Student: What surface does this 74-residue minibinder cover on its target, a DNA replication complex GINS family protein from Heimdallarchaeum?

The target is: MHLTKDEVLKELERLQHDFEEKKVEVKCLESREEFDIGGKKIKLQKGSILQIPFWIAYILHKESLVEYDFLKKFNLSSVHFLTEKEKAKKALQPIDPFFYIIAKKTIEEFKEQKTISFRELEILEIELRELMTLRLNKVINMSTKSKNITSTIRNLTVEEKWLYDIVADAVEKWKIMVG

The starting design is: MSLTEKAFEAALETMEEALGPEMYEKFMEENGDEIEEIAEEAEDSEDDPDQQFIDLLKALFLVFFLFLFNFSSS

Computed backbone of the complex, before any changes:
């Protein structure tokens, strides 16, 4: 598969776009009468839980009208648990398909709001890098095999699926070069 | 000839195709010293050829993946 610069940028943008349309849970921080956003009519009631596309949630969050539920579940303890689970098993473990996108956005939020200390943030980033490295080793092993278990393939994040395909292509090129 | 050298070339060719020429140039500018070190370590390895190939891919694609999905910010 041959990709131009524009095709690479579109693929990366497509991964981000898929997350933008993902319905996420938010908690309403304030009440607001019905308004129209992106062709949807939304009414906020303080304390209510809504499921809305992430791009809408992002806009409302920036206006301090909602808070993300998934941000409250993303912390050092939850990342450490995932890392230890990944260490304990040979097979690629289940994870949110958008886990790395969520992680990046959560870290950006922590930095902007200064809700955790610099030291805690540094430890979190180190733990995330360890988790990613553990998973990458498994993804590359999967890419070098001619057949993988379907359930294990479903455990790939969107970025890992892209990487899996790229590495498989590199393996095929190598096989052609060696004859 | 070097099976390791062919694997290295295949991986870099694939990365260039995935990134495009401009982003690949930036990737190599930022990571070229580490990429070269990985190649040198792979050539010096006494592991069997299949394990050398897998280890080389893991090292190279780790650098590639971290370049794309860096969690740290300046």
């Amino acid at each position: 598969m041959h990709l131009t610069k524009d095709e690479v940028l579109k693929e990366l943008e497509r991964l981000q776009h898929d997350f933008e349309e993902k319905k996420v849970e938010v908690k309403c921080l304030e009440s607001r009468e019905e308004f129209d956003i992106g062709g949807k009519k939304i009414k906020l009631q303080k304390g209510s839980i809504l499921q809305i596309p992430f791009w809408i949630a992002y806009i409302l969050h920036k206006e301090s009208l909602v808070e993300y539920d998934f941000l409250k579940k993303f912390n050092l303890s939850s990342v450490h648990f995932l890392t230890e689970k990944e260490k304990a098993k040979k097979a690629l473990q289940p994870i949110d398909p958008f886990f790395y996108i969520i992680a990046k956005k959560t870290i950006e939020e922590f930095k902007e709001q200064k809700t955790i200390s610099f030291r805690e943030l540094e430890i979190l980033e180190i733990e995330l890098r360890e988790l990613m490295t553990l998973r990458l080793n498994k993804v590359i092993n999967m890419s070098t095999k001619s057949k993988n278990i379907t359930s294990t393939i479903r455990n790939l994040t969107v970025e890992e699926k892209w990487l899996y395909d790229i590495v498989a292509d590199a393996v095929e090129k190598w096989k052609i070069m060696v004859g | 000839m070097s099976l390791t050298e062919k694997a290295f070339e295949a991986a870099l060719e694939t990365m260039e195709e995935a990134l495009g020429p401009e982003m690949y140039e930036k990737f190599m500018e930022e990571n070229g010293d580490e990429i070269e070190e990985i190649a040198e370590e792979a050539e010096d390895s006494e592991d069997d050829p299949d394990q050398q190939f897998i280890d080389l891919l893991k090292a190279l694609f780790l650098v590639f993946f971290l370049f794309l999905f860096n969690f740290s910010s300046s």

Tutor: It covers a largely nonpolar helical surface with charged edges. Binder helix 1 follows the target from I166 to V178, while helix 3 lays aromatic rings on target M132, L136, L163, V167 and W174. Every structure and effect on binding here is predicted by computation, not measured. Residues numbered 100 or above are the target's; lower ones are the binder's unless marked otherwise.

Student: Which way does binding move with E17N, A18F and F61L?

Tutor: Predicted binding deteriorates sharply. Originally E17 pairs with K173, A18 touches I166, and F61 spans L163, I166, V167 and A170. The variant has no reliable placement, so crowding at 18 and underfilling at 61 are only guesses.

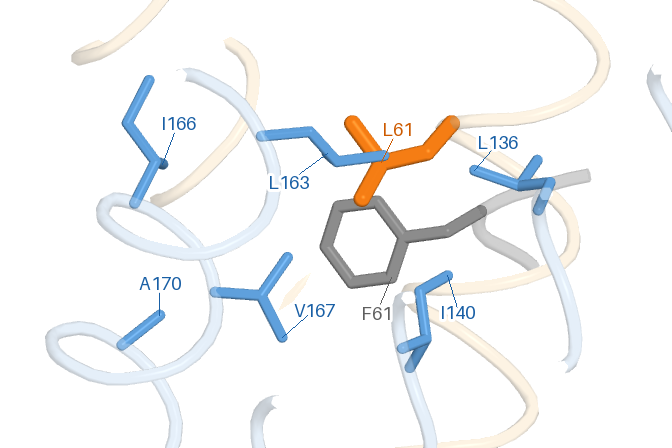
F61L is shown near target L163, I166, V167 and A170, with the old side chain gray, the new orange and target residues blue. Here and below, any dashes link polar atoms that lie close in one sampled model; the description keeps to bonds found in a majority of the models.

Student: What is expected of A10L, L19Y and F53L?

Tutor: Binding is likely much impaired. The starting A10 and F53 both rest on W174, and resizing them may spoil that fit, but the variant's position is too uncertain to tell.

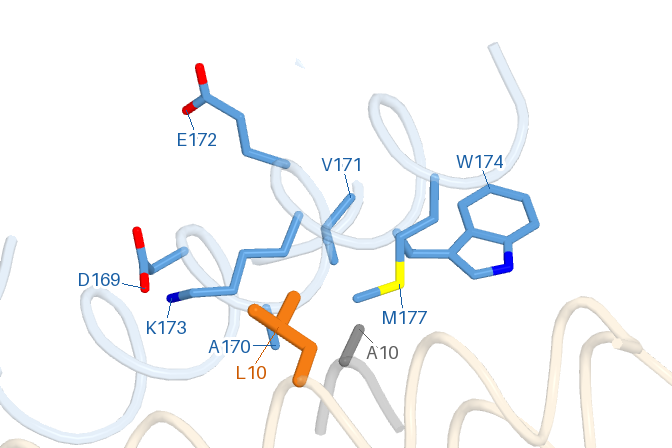
A10L is overlaid on the earlier pose near target K173, W174 and M177.

Student: Would L3V, K6Y and L66I hurt the binder's grip?

Tutor: Yes, predicted binding weakens. Hydrogen bonds from the L3 backbone to W174 and from K6 to the M177 backbone disappear. I66 only grazes R129 and M132, and A10 loses its packing.

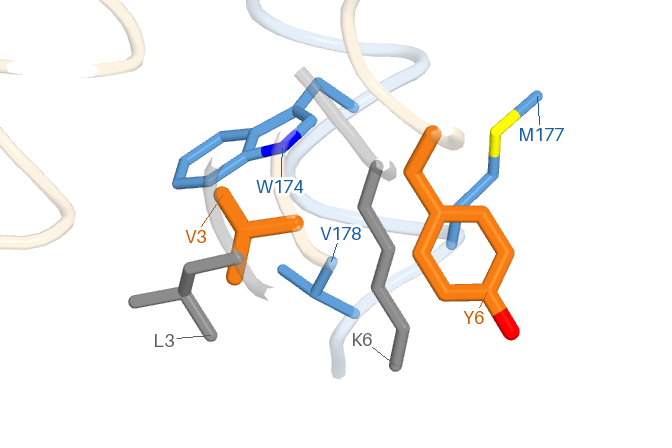
K6Y and L3V appear beside target W174, M177 and V178.

Student: Do E13K, T14L and F61M improve complementarity?

Tutor: No, modelled binding worsens. Positions 13 and 14 both let go of K173, which a new lysine may repel. M61 keeps L163 and V167 but misses I166 and A170, which the broader ring reaches.

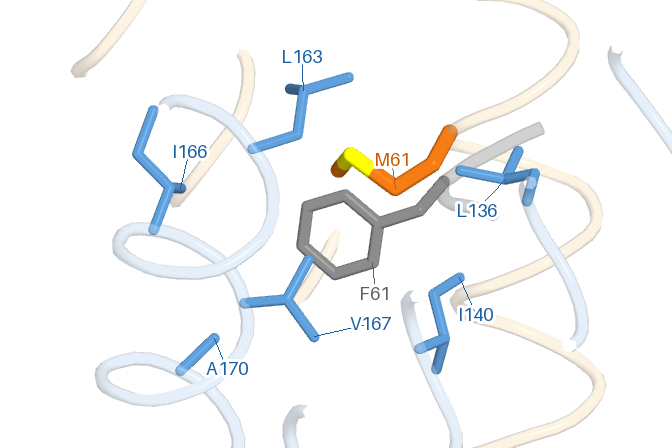
F61M appears among target L163, I166, V167 and A170.

Student: Are L3M, L57S and F71I tolerated?

Tutor: No, much predicted affinity is lost, and no dependable pose emerges. L57 lies near I140, V167 and V171, greasy surroundings that may suit serine poorly. The variant also alters L3 by V178 and removes the ring against Y100.

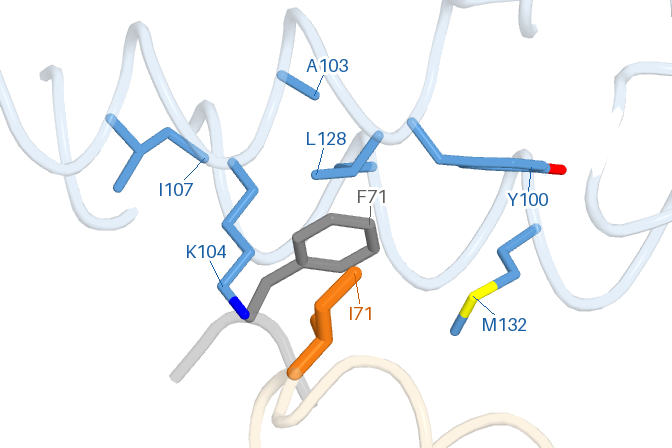
F71I is shown with target Y100, A103, K104 and M132.

Student: Which way do A18G, L19R and F65L take binding?

Tutor: Steeply downward, in the prediction. With no trustworthy new contacts, I can only infer that glycine loosens helix 1, or that leucine cannot fill the space F65 occupies among M132, L136 and L163.

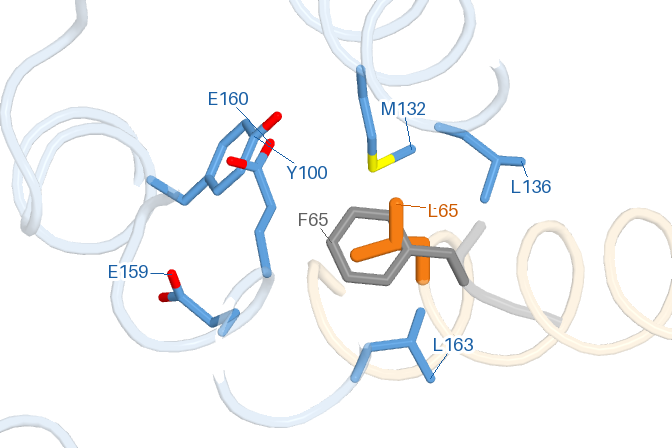
F65L is shown among target Y100, M132, L136 and L163.

Student: How should A18Y, L19W and F71I compare with the working design?

Tutor: Binding is likely far poorer. Two large rings arrive where A18 meets I166 and L19 grazes target V8. They may not fit, though the complex is too uncertain to show that.

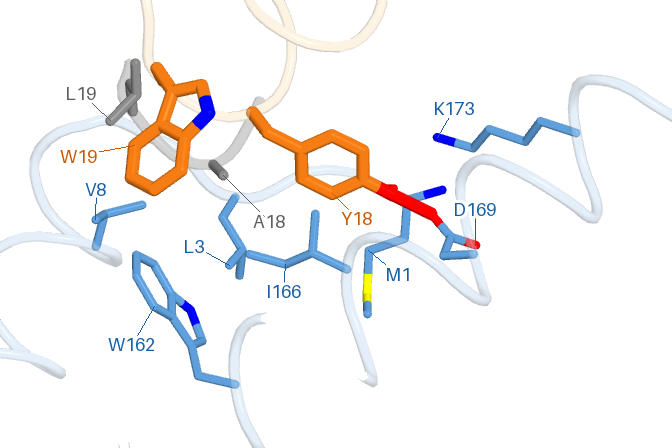
A18Y and L19W appear near target V8, W162 and I166.

Student: Would T14S and L68V hurt the grip?

Tutor: No, they are predicted to improve it, and both enter the working design. T14 touches I166 and A170 and hydrogen-bonds to K173; S14 stays on A170 and bonds to its backbone and to D169. V68 retains W162, and F64 gains I166. Smaller side chains may let the helices settle, but neither replacement is tested alone.

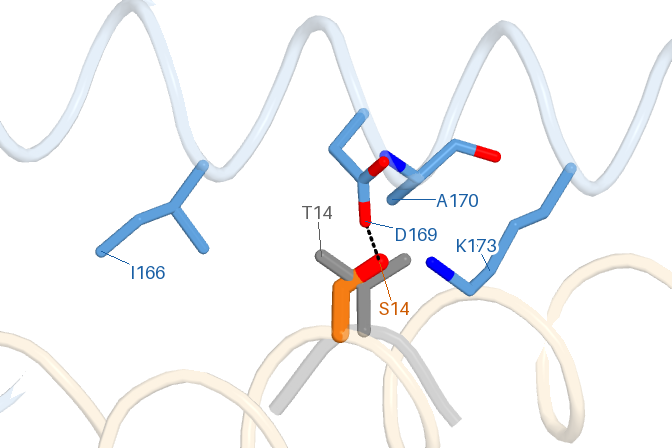
T14S is shown with target I166, D169, A170 and K173.

Student: Do I54L, L62K and L66F improve the fit?

Tutor: Yes, computed binding improves, and all three are kept. F66 rests against R129 and M132, which leucine now only brushes. K62 keeps L136 and adds T133, plausibly using the nonpolar stem of lysine. Position 54 remains marginal.

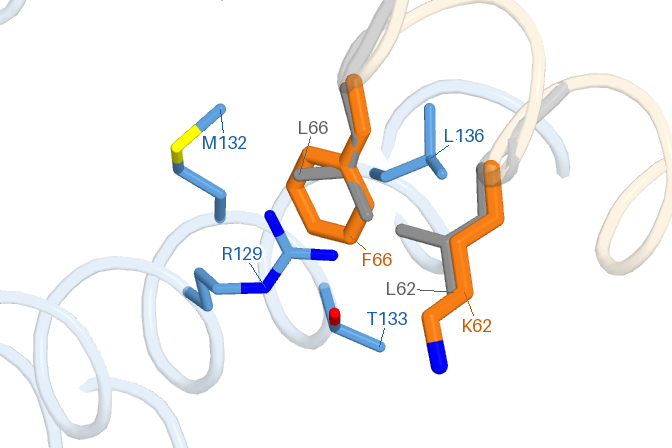
L66F and L62K appear beside target R129, M132, T133 and L136.

Student: Are F53L and F61Y tolerated?

Tutor: No, predicted affinity falls greatly. L53 holds W174 but loses V171. Y61 keeps V167 but trades I166 and A170 for I140, perhaps because its hydroxyl is costly to bury there.

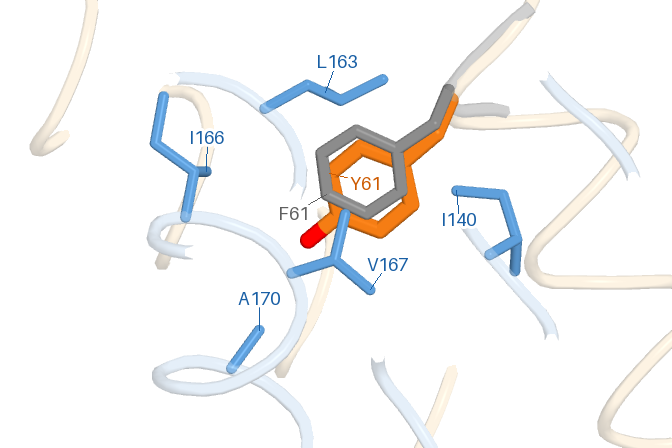
F61Y is shown among target I140, I166, V167 and A170.

Student: How does binding change with K6R and F64T?

Tutor: It deteriorates badly in the prediction. R6 still touches M177 but lacks lysine's hydrogen bond to that backbone. T64 gives up the ring's contacts with W162, L163 and I166, probably being too short.

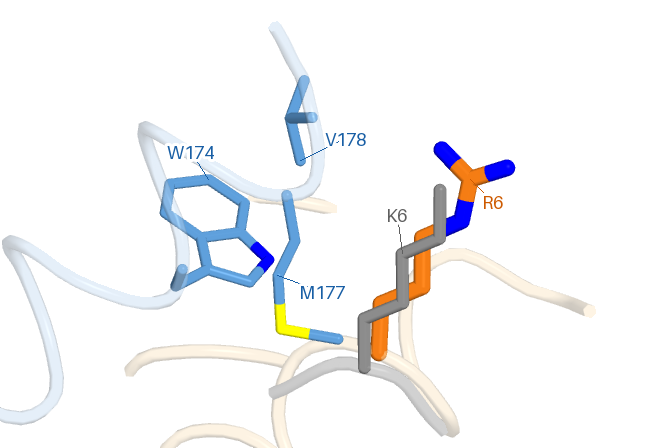
K6R appears near target W174, M177 and V178.

Student: What is expected of M23L, D48S and F71K?

Tutor: Binding is likely comparable, so the working design stays. Position 23 eases off target L9, while 48 and 71 hold no lasting contact before or after. F71 has by now left its starting site.

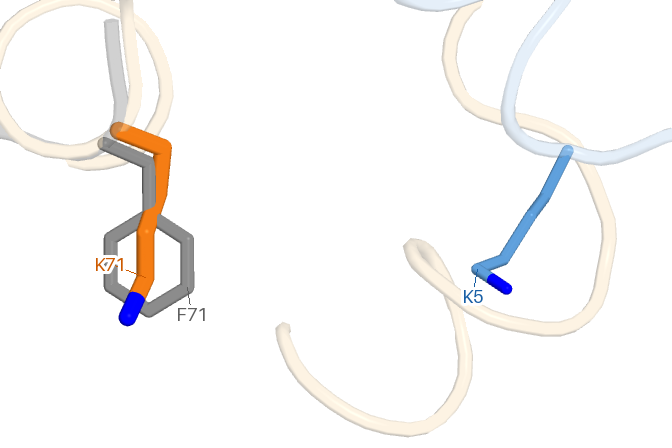
F71K is shown with target K5.

Student: Would E13D, F53R and L57V hurt the grip?

Tutor: Yes, modelled binding weakens. D13 gains a salt bridge to K173, but R53 loses V171 and V57 loses I140. The charge pair apparently cannot repay the missing nonpolar packing.

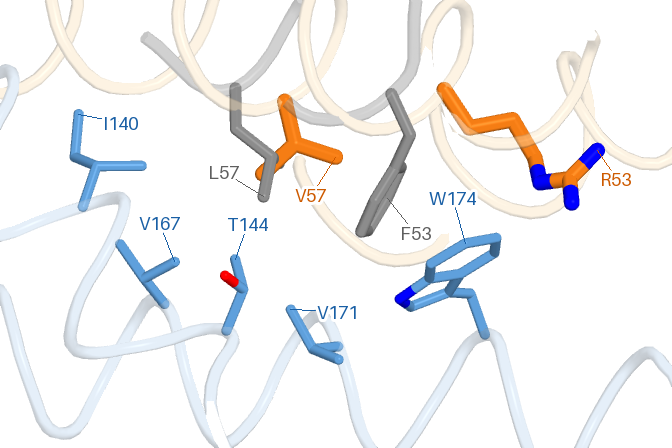
L57V and F53R appear near target I140, V167, V171 and W174.

Student: Do F69W, N70D and F71K improve complementarity?

Tutor: Yes, predicted binding improves, and these join the working design. W69 keeps the contacts of F69 with Y100 and M132, adds K104 and L128, and hydrogen-bonds to K104 through its backbone. D70 only skims K104, and K71 stays free. The larger ring is a plausible cause, though E16 also gains a salt bridge to target K5.

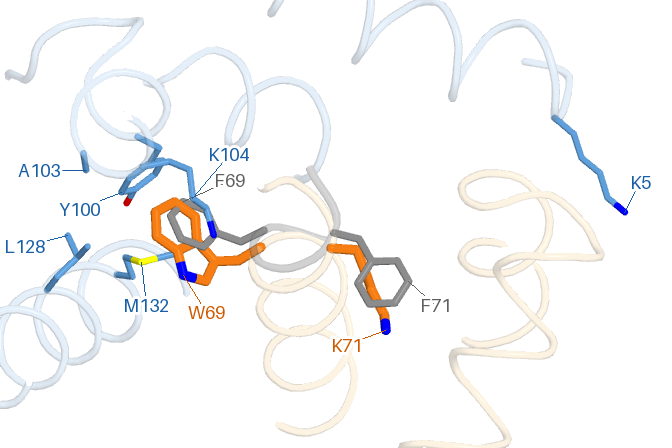
F69W and F71K are shown with target Y100, K104, L128 and M132.

Student: Are A10G and E16A tolerated?

Tutor: No, affinity is predicted to drop. Without alanine's methyl group, position 10 loses W174 and scarcely reaches K173 and M177. A16 also forfeits the bridge to target K5.

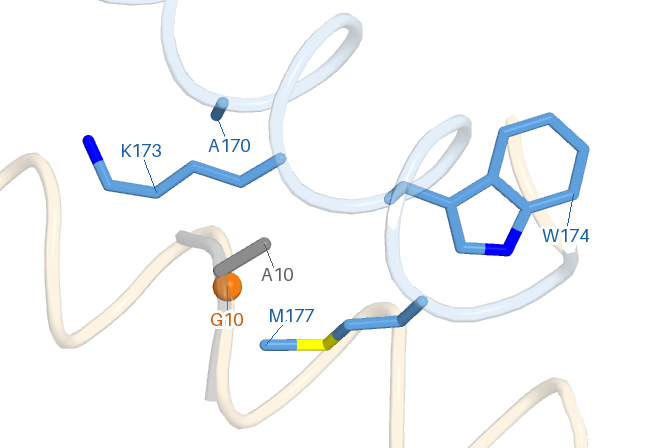
A10G appears beside target K173, W174 and M177.

Student: Which way does binding go with A10W and L19F?

Tutor: Computed binding deteriorates severely. F19 gains target V8 and W162, but W10 loses W174, and the contacts of L3 with V178 and E9 with M177 vanish. The bulk may push helix 1 out of place.

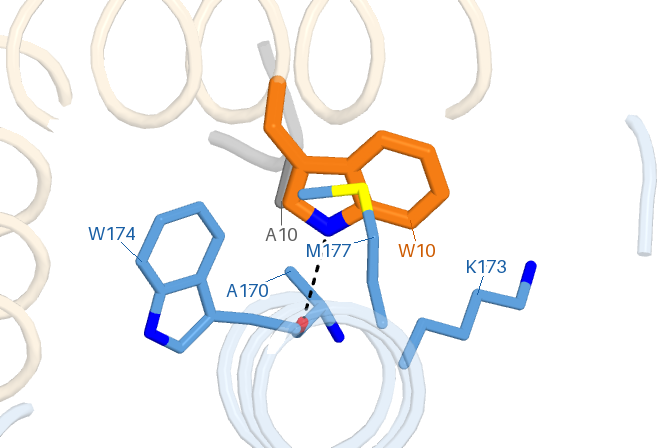
A10W is shown against target K173, W174 and M177.

Student: What is the outlook for A18M, L57M and S74Y?

Tutor: Binding is likely much impaired. Where serine only skims E108, Y74 reaches target L12, I101, K104 and E159, and M18 retains I166. Yet S14 loses its bond to the A170 backbone, and E16 its bridge. These contacts do not fully explain so large a drop.

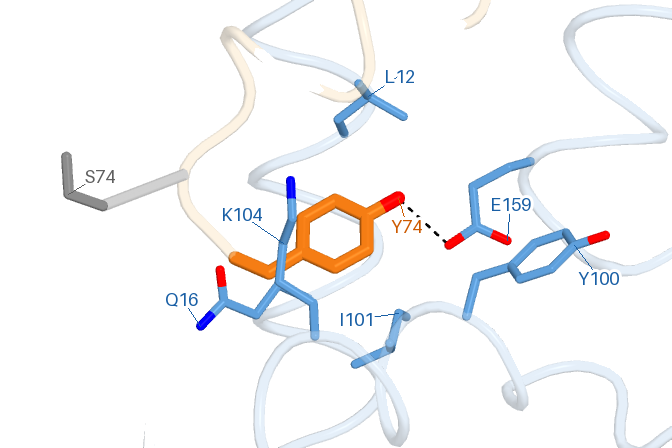
S74Y is shown near target L12, I101, K104 and E159, with the old binder overlaid on the new pose.

Student: Would E16R, A18L and F64R hurt the grip?

Tutor: Yes, predicted binding weakens greatly. Reversing the charge at 16 breaks the bridge to target K5, and R64 keeps W162 but loses L163 and I166. L18 adds W162, while K6 parts from M177.

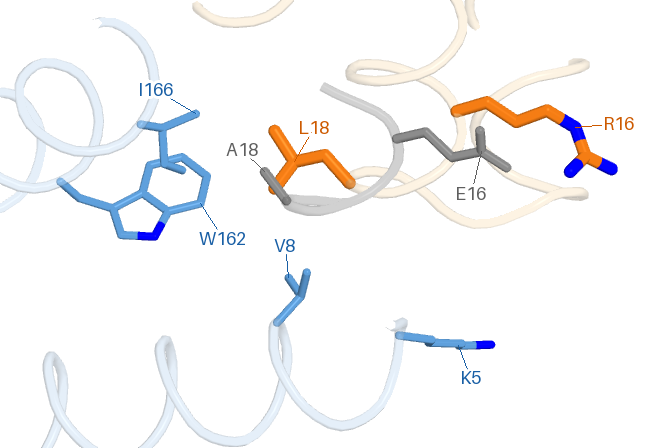
A18L and E16R appear near target K5, V8, W162 and I166.

Student: Which design comes out best overall?

Tutor: The one carrying T14S, I54L, L62K, L66F, L68V, F69W, N70D and F71K. It is predicted to bind far better than the start, with a confidently modelled interface.

Its sequence is: MSLTEKAFEAALESMEEALGPEMYEKFMEENGDEIEEIAEEAEDSEDDPDQQFLDLLKALFKVFFFFVWDKSSS

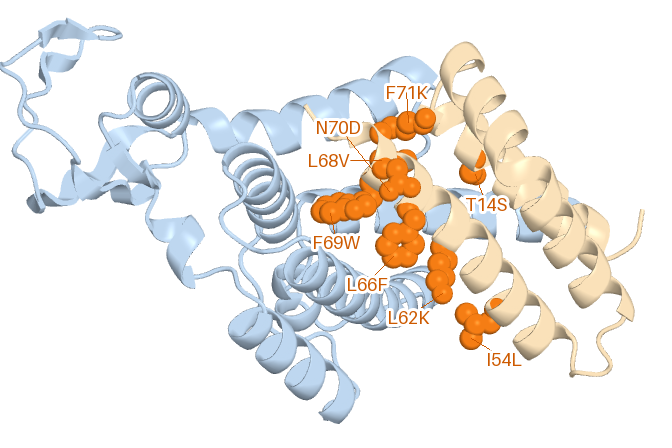
The final complex shows the target in pale blue and the binder in pale orange, with side chains that differ from the start as orange spheres.

Student: So what does this target want from a binder?

Tutor: The predictions favor an aromatic face on helix 3: F53 on V171 and W174, F61, F64 and F65 around L163, and F66 and W69 beside M132. Lysine suits position 62, alongside T133 and L136. On helix 1 they favor small residues at A10, S14 and A18, with K6 bonding to the M177 backbone and E16 and E17 pairing with target K5 and K173.

They disfavor bulk or glycine at 10 and 18, replacing phenylalanine at 53, 61, 64 or 65, and removing the acid at 16. Because the replacements come in groups, each single-position preference remains an inference.